Researcher: What stands out on this face of the target is a phenylalanine, a large greasy ring on a helix with charged residues nearby. The target is an acylphosphatase from Bdellovibrionales, and the binder is a 120-residue nanobody. Both are numbered sequentially along the chains shown.
Target sequence: MSLVLRHYLISGRVQGVGYRAFSQEQAESLGLKGWVRNLNSGEVEILAEGSPFALQEFEKALKEGPASSQVDGLKFVDLSDPMELSGFEVIENGEEPWRKDSFV
Starting binder: QVQLVETGGGLVQAGGSLRLSCAASGNISSINEMGWFRQAPGKQRELVAAIDRSRSAYYADSVKGRFTISRDNTKGSVYLQMNSLKPEDTAVYYCAALVRITPDEKETYWGRGTQVTVSS

Predicted structure:
Amino acid sequence: MSLVLRHYLISGRVQGVGYRAFSQEQAESLGLKGWVRNLNSGEVEILAEGSPFALQEFEKALKEGPASSQVDGLKFVDLSDPMELSGFEVIENGEEPWRKDSFV
Amino acid sequence: QVQLVETGGGLVQAGGSLRLSCAASGNISSINEMGWFRQAPGKQRELVAAIDRSRSAYYADSVKGRFTISRDNTKGSVYLQMNSLKPEDTAVYYCAALVRITPDEKETYWGRGTQVTVSS
């Protein structure tokens, strides 16, 4: 099974409404690996790696969001070469969107 | 359009085995991946196993080593051999197919589900 590594930016009323915990729960049920965080822009950012099936179902859930949220937009790009991440974690807030080729 | 029909569900004692089958009909040539999801009462639907056209497989951690997915691309069939069943495996099992609708769009088609009940 070829893994897909996908980077998401979710906009709307998505911070302070349980969106990150919701995303983690959904990702875990679908066997996805990666992370979710808030950005200073007000967006929620997700990096997810898994099967195309899992990502399709994940995106349906992300577009709906938890009951207190309102999702206005969901953008994603596929990244080359899977990273073989472990676990799916809520991580520290970020200032700018993550880039795979960023220096450590 | 793709239609999916599951068979093979039922009641089995813990430690037992079942084999689920799913037959696809319609535009079988457009199916990219097939798989099995399950949903227990009060829980989210979860991905159990998936298989692509090259027969490369994915398994959820909870079923690795106990379940085996296989696929017949010509018939458009997918199978789930479930061994060493536990009460925690009790759920409705859904066959699913990930189908390319247009060059840029994919859609998941679902079967109606088949009940698997594992008694202690």
């Amino acid at each position: 099974m070829s893994l897909v590594l996908r980077h998401y930016l979710i906009s709307g009323r998505v911070q302070g409404v349980g969106y990150r915990a919701f995303s983690q729960e959904q990702a875990e049920s679908l066997g996805l690996k990666g992370w979710v965080r808030n950005l200073n822009s007000g967006e929620v950012e997700i990096l997810a790696e898994g099967s195309p099936f899992a990502l399709q179902e994940f995106e349906k859930a992300l577009k709906e969001g938890p009951a207190s949220s309102q999702v206005d937009g969901l953008k994603f790009v596929d990244l080359s070469d899977p990273m073989e991440l472990s676990g799916f974690e809520v991580i520290e807030n970020g200032e700018e969107p993550w880039r795979k080729d960023s220096f450590v | 359009q793709v239609q999916l029909v599951e068979t093979g569900g039922g009641l089995v004692q813990a430690g037992g085995s079942l084999r689920l089958s799913c037959a696809a009909s319609g535009n079988i040539s457009s199916i990219n991946e097939m798989g099995w999801f399950r949903q227990a009462p009060g829980k989210q639907r979860e991905l159990v196993a998936a298989i692509d056209r090259s027969r490369s497989a994915y398994y959820a951690d909870s079923v690795k080593g106990r379940f085996t997915i296989s696929r017949d691309n010509t018939k458009g069939s997918v199978y789930l051999q479930m061994n060493s069943l536990k009460p925690e495996d009790t759920a409705v099992y859904y066959c699913a197919a990930l189908v390319r609708i247009t060059p840029d769009e994919k859609e998941t088609y679902w079967g109606r589900g088949t009940q698997v009940t594992v008694s202690s």
How does the starting design meet that ring?

Modeller: First, a caution: every gain, loss or neutral outcome discussed here is a computational estimate, not a measurement, and so are the structures. In the starting model, target Phe53 is touched by binder Glu33 in CDR1, Phe37 in the framework, and Ala96, Leu98 and Thr108 in CDR3. Beside it, target Met1 meets Glu33 and the CDR2 residues Asp52, Ser56 and Tyr58. At the other edge, framework residues Gln44, Glu46 and Leu47 reach target Glu25, Gln26, Ser29 and Leu30.

Researcher: Trial 1 is R55G, in CDR2. What happens when that long charged side chain is removed?

Modeller: R55G is favored by the calculation, so it joins the parent. The contacts don't say why: neither Arg55 nor Gly55 holds a steady contact with the target, and the only other change is that Gln44 no longer rests against target Glu25.

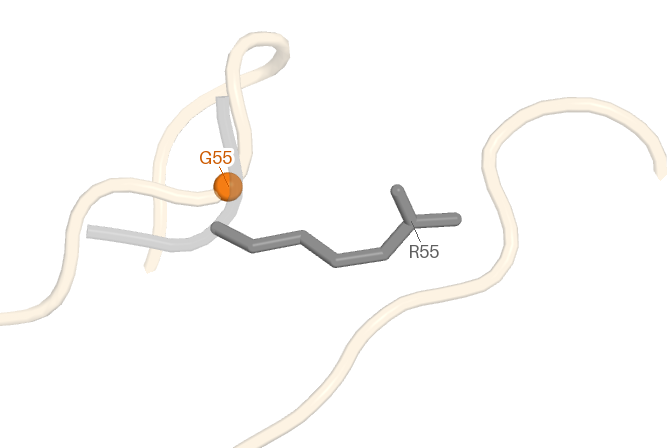
R55G in close-up, with the old side chain gray and the new residue orange; no target residue, which would be blue, is close enough to be drawn. These views use one predicted model apiece and draw its polar contacts as dashes; a bond that most other predictions lack is treated as absent in the text.

Researcher: Trial 2 pairs S56H in CDR2 with L98R in CDR3. How does S56H/L98R compare with the parent?

Modeller: It is strongly disfavored by the calculation, and the parent stays. Ser56 sits against target Met1, and Leu98 against Pro52, Phe53 and Gln56. With both mutations, the model finds no dependable placement for the binder. Arg98 may suffer from putting a charge where a greasy side chain met a greasy surface, but the pair can't tell us which mutation does the harm.

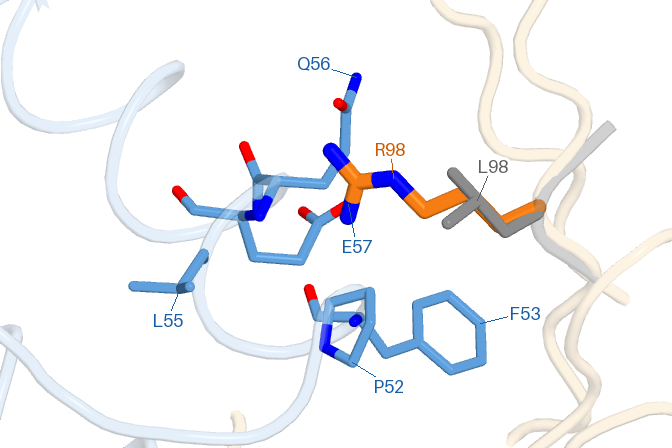
L98R laid onto the earlier design's pose, near target Pro52, Phe53, Leu55, Gln56 and Glu57.

Researcher: Trial 3 is a single mutation in CDR2, Y58N. Is asparagine an adequate stand-in for tyrosine?

Modeller: No, Y58N is predicted to be highly deleterious, and it is dropped. In the parent, Tyr58 lies against target Met1. With Asn58 the predicted complex is no longer reliable enough to read contacts from. A likely reason is that a small polar side chain offers Met1 much less nonpolar surface than an aromatic ring does.

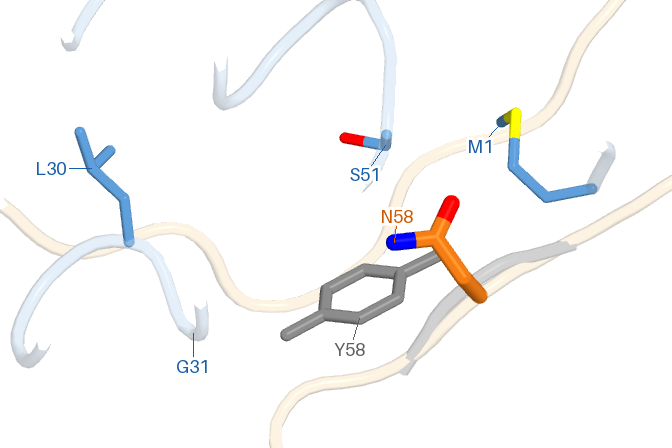
Y58N laid onto the earlier design's pose, near target Met1, Leu30, Gly31 and Ser51.

Researcher: Trial 4 tries that mutation again, alongside one in CDR3: Y58N/D104P. Does the proline change the picture?

Modeller: The pair is computed to be very unfavorable, and the parent is unchanged. Asp104 has no steady contact with the target to lose, and again no trustworthy arrangement emerges. Since Y58N alone already fares this badly, the result says almost nothing about D104P.

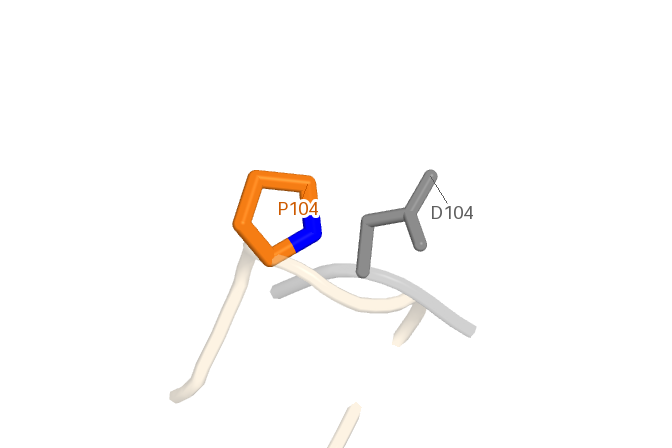
D104P laid onto the earlier design's pose, with no target residue close enough to be drawn.

Researcher: Trial 5 is E33D/S56A, one mutation in CDR1 and one in CDR2. Both side chains get smaller. What follows?

Modeller: The pair is predicted to be beneficial, and both mutations enter the parent. Asp33 still touches target Met1 and Phe53, though it gives up Pro52 and a hydrogen bond to the backbone of Phe53. Ala56 stays against Met1, and binder Ala50 now reaches Met1 too. Perhaps losing the serine's polar group suits greasy Met1, but the two mutations are not separated.

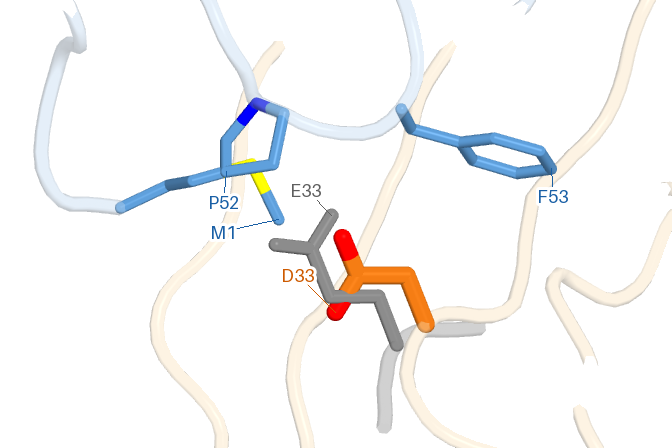
E33D in close-up, near target Met1, Pro52 and Phe53.

Researcher: Trial 6 changes two CDR3 positions, A96L/E107D. How does the calculation rate a larger greasy residue together with a shorter acid?

Modeller: As unfavorable, plainly though not drastically, so neither is kept. Yet the contacts look richer. Leu96 touches target Glu57 as well as Phe53, Asp107 forms a salt bridge with Lys60, and binder Arg45 forms one with Glu57. Against that, Gln44 loses its hydrogen bond to Gln26, and Glu46 its contact with Ser29. The contacts don't account for the outcome; more of them is not always better.

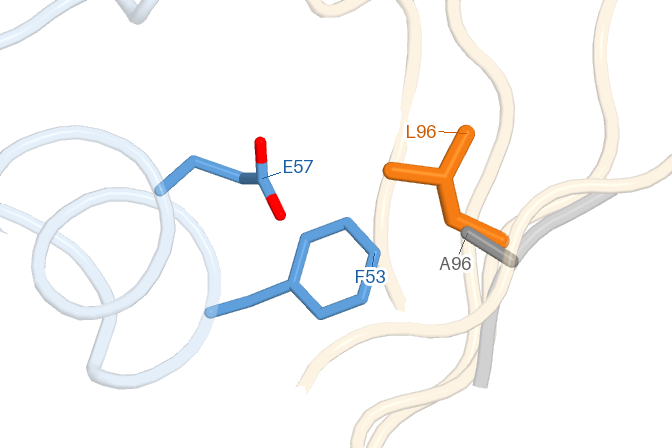
A96L in close-up, near target Phe53 and Glu57.

Researcher: Trial 7 is A57F/Y58T, neighbors in CDR2. Can a new ring at 57 make up for the one removed at 58?

Modeller: Not by this calculation, which strongly disfavors the pair; the parent stands. Ala57 only grazes target Met1, while Tyr58 lies firmly against it. The mutated pair gives no pose worth interpreting. Losing the tyrosine ring is a plausible cause, in line with Y58N, but Phe57 could contribute as well.

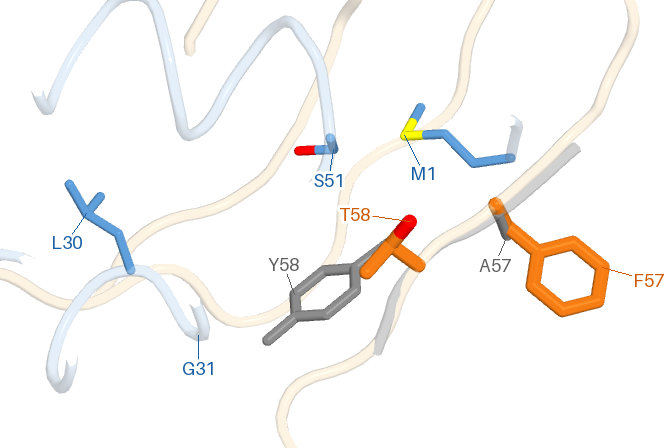
A57F/Y58T laid onto the earlier design's pose, near target Met1, Leu30, Gly31 and Ser51.

Researcher: Trial 8 is D52L/L98G, spanning CDR2 and CDR3. What is the verdict?

Modeller: Highly deleterious, by prediction, and both are discarded. Asp52 touches target Met1, and Leu98 covers Phe53 and Gln56. Once both are mutated, the modelled interface can't be trusted. Glycine has no side chain to cover Phe53, which may matter, but D52L is never tested by itself here.

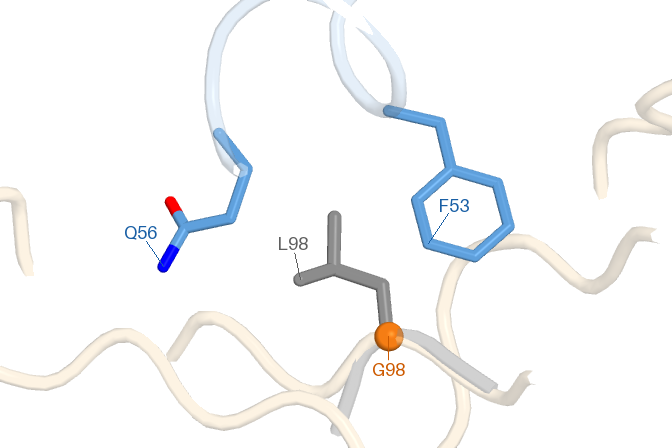
L98G laid onto the earlier design's pose, near target Phe53 and Gln56.

Researcher: Trial 9 returns to CDR3 with L98H/K106L. One position becomes more polar, the other greasier. Where does that lead?

Modeller: To a pair that is strongly favored by the calculation, and it becomes part of the parent. His98 keeps Leu98's contacts with target Phe53 and Gln56 and adds a hydrogen bond to Glu57. Leu106 rests on Gln56, and its backbone hydrogen bond moves from Gln56 to Lys60. Elsewhere, Leu47 gains Phe53, the backbone of Arg45 bonds to Ser29, and Ala57 and Met1 pair through their backbones. Histidine can offer both a flat ring and a polar group, which plausibly suits Phe53 beside Glu57. How much each mutation contributes is unknown.

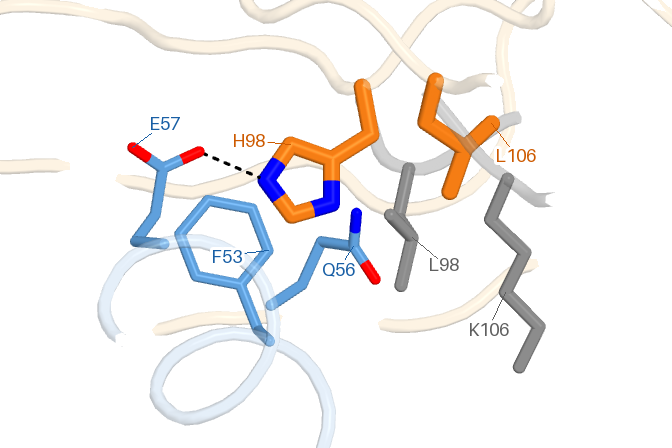
L98H/K106L in close-up, near target Phe53, Gln56 and Glu57.

Researcher: Trial 10 is G35F, at the end of CDR1. Does another aromatic ring near Phe53 help?

Modeller: It is computed to be severely unfavorable, and the parent keeps Gly35. The glycine makes only slight contact with target Phe53, and with Phe35 the model no longer settles on a convincing complex. The likely trouble is bulk: a large ring is being forced in where there was no side chain at all.

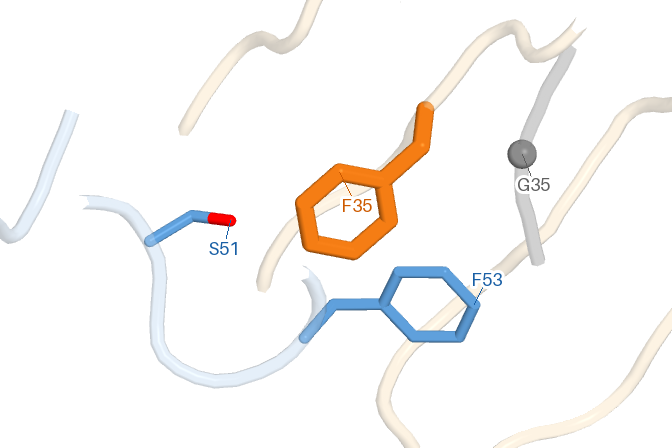
G35F in close-up, near target Ser51 and Phe53.

Researcher: Trial 11 is Y58L. Leucine is greasy, unlike asparagine. Is that enough?

Modeller: Apparently not: Y58L is strongly disfavored by the calculation and goes no further. In the current parent, Tyr58 touches target Met1, Leu3 and Ser51. Leu58 keeps the first two and loses Ser51. Leu47 also leaves Phe53, and Arg45 loses its backbone hydrogen bond to Ser29. Leucine is nonpolar but has neither the aromatic ring nor the hydroxyl, so greasiness alone seems insufficient.

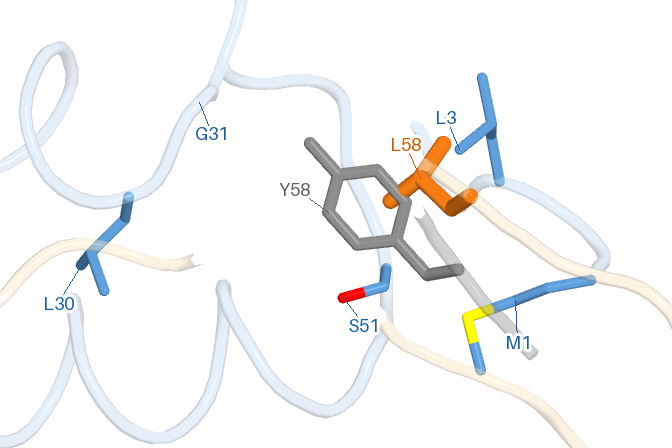
Y58L in close-up, near target Met1, Leu3, Leu30, Gly31 and Ser51.

Researcher: Trial 12 is A50L/T108K, in CDR2 and CDR3. What does adding size at both places do?

Modeller: The prediction is strongly deleterious, and the parent remains as it was. Ala50 fits against target Met1 and Phe53, while Thr108 hydrogen-bonds to Glu57 and Lys60. The double mutant has no well-defined binding arrangement. Lys108 would bring a positive charge toward Lys60, a possible problem, though Glu57 is also close and A50L may be to blame.

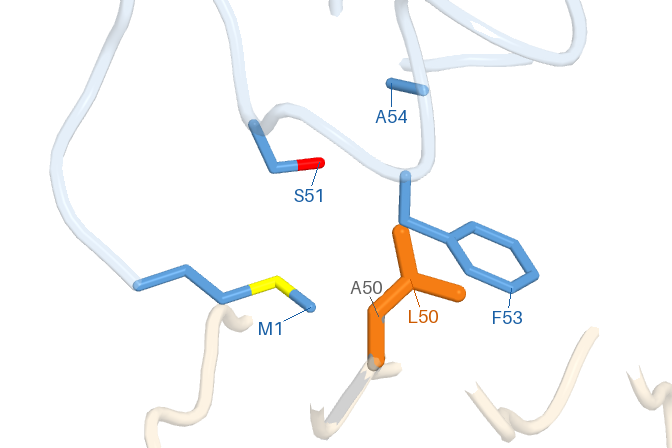
A50L laid onto the earlier design's pose, near target Met1, Ser51, Phe53 and Ala54.

Researcher: Trial 13 is Y58A/H98L, which puts leucine back at 98. How does it fare?

Modeller: Very poorly: it is computed to be strongly unfavorable, and the parent is kept. Ala58 touches only target Met1, with Leu3 and Ser51 lost. Leu98 covers Pro52, Phe53 and Gln56 but has no polar group to bond with Glu57. Shrinking the tyrosine is a reasonable suspect, but the trial can't divide the loss between the two.

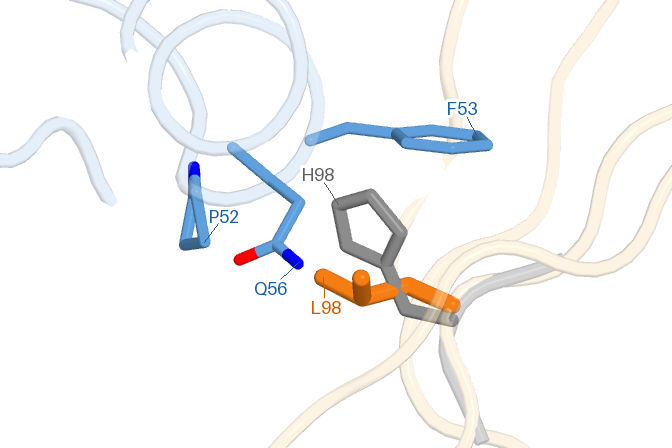
H98L, with the old binder laid onto the new pose, near target Pro52, Phe53 and Gln56.

Researcher: Trial 14 is M34F/A96V, in CDR1 and CDR3. Do these modest changes in shape matter?

Modeller: They are predicted to be neutral, so the parent isn't replaced. Phe34 makes the same marginal contact with target Phe53 as Met34 did. Val96 sits more firmly on Phe53 than Ala96, with no predicted gain to show for it.

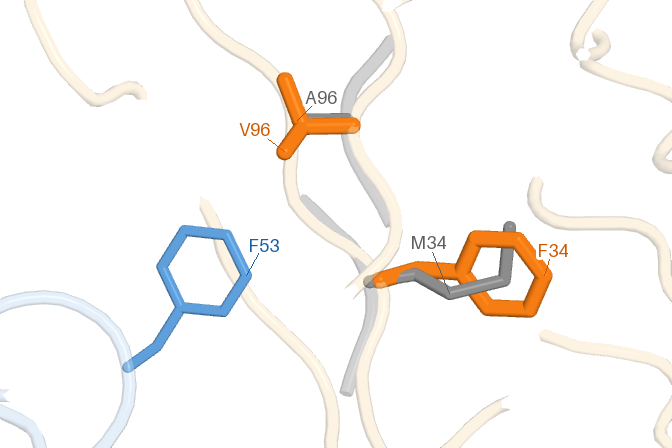
M34F/A96V in close-up, near target Phe53.

Researcher: Trial 15 is Y58L/E107K. Does reversing the charge at 107 alter what leucine does at 58?

Modeller: It brings no rescue; the pair is strongly disfavored by the calculation and set aside. Leu58 now holds only target Met1. Glu107 has just a faint contact with Lys60, and Lys107 has none that lasts, as might be expected of two positive charges. Y58L alone is already strongly disfavored, so E107K can't be judged from this.

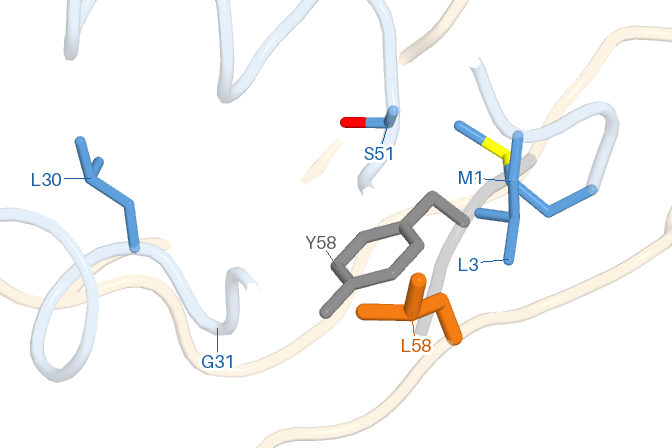
Y58L in close-up, from the trial that also carries E107K, near target Met1, Leu3, Leu30, Gly31 and Ser51.

Researcher: Trial 16 is Y58N/H98L. Does asparagine do any better in this parent?

Modeller: No, the pair is predicted to be strongly deleterious, and the parent holds. Asn58 keeps target Met1 but not Leu3 or Ser51, and Leu98 keeps Phe53 and Gln56 without the hydrogen bond to Glu57. Y58N was just as poorly rated alone in an earlier parent, so it probably carries much of the loss; the share due to H98L stays open.

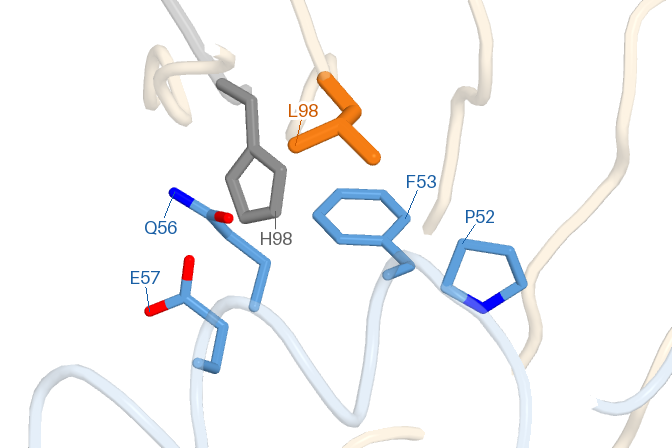
H98L in close-up, near target Pro52, Phe53, Gln56 and Glu57.

Researcher: Trial 17 is A50G/H98S, trimming CDR2 and CDR3 together. What does the calculation say?

Modeller: It finds the pair highly unfavorable, and neither mutation is adopted. Ala50 touches target Met1 and Phe53, and His98 touches Phe53 and Gln56 while bonding to Glu57. Their smaller replacements leave no interface that can be read with confidence. Less surface to cover Phe53 is a fair guess at the cause, with the blame unassigned.

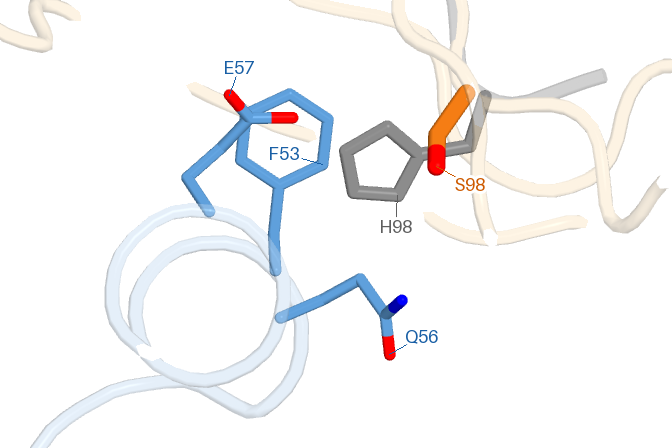
H98S laid onto the earlier design's pose, near target Phe53, Gln56 and Glu57.

Researcher: So which design ends up on top?

Modeller: The parent from trial 9, carrying R55G, E33D/S56A and L98H/K106L. It is computed to be far more favorable than the start, with a confidently predicted interface.
Final binder: QVQLVETGGGLVQAGGSLRLSCAASGNISSINDMGWFRQAPGKQRELVAAIDRSGAAYYADSVKGRFTISRDNTKGSVYLQMNSLKPEDTAVYYCAAHVRITPDELETYWGRGTQVTVSS

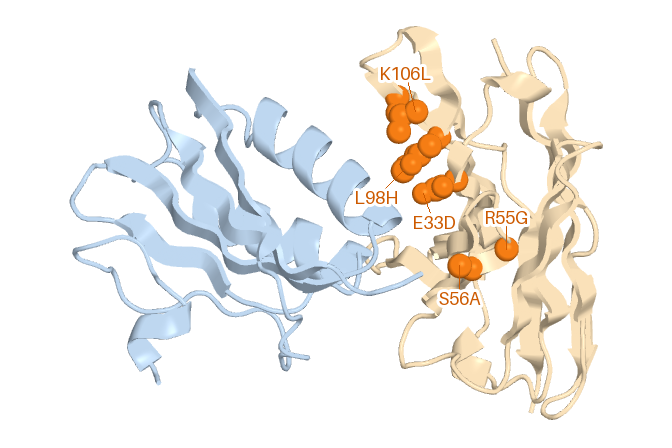
The whole final complex, with the target pale blue, the binder pale orange, and the side chains that differ from the start shown as orange spheres.

Researcher: What, then, does this target want from a binder?

Modeller: The predictions favor covering target Met1 and Phe53 with well-fitted side chains while satisfying the polar groups of Glu57 and Lys60. Tyrosine at 58 is the clearest need: asparagine and leucine each fail alone, and alanine and threonine fail in pairs. At 98, histidine is the best supported choice, with a ring for Phe53 and a hydrogen bond to Glu57, though it is never tested apart from other mutations. Leucine at 106 arrives with it and shares that doubt.

Researcher: And the smaller positions?

Modeller: The predictions favor glycine at 35, where phenylalanine alone is badly disfavored, and glycine over arginine at 55, for reasons the contacts don't show. Alanine at 50 looks well sized, since leucine and glycine both appear in failed pairs. Asp33 and Ala56 are supported only together. Thr108 bonds to both Glu57 and Lys60, and its one replacement, lysine, fails in company. At 96, valine is tolerated alongside M34F, while leucine appears in a disfavored pair. Framework residues Phe37, Gln44, Arg45 and Leu47 hold the edge around Glu25, Ser29 and Leu30, but none is mutated, so their importance is untested. What to avoid, on these predictions, is losing the ring at 58, forcing bulk in at 35, or taking a longer list of contacts as proof of a better design.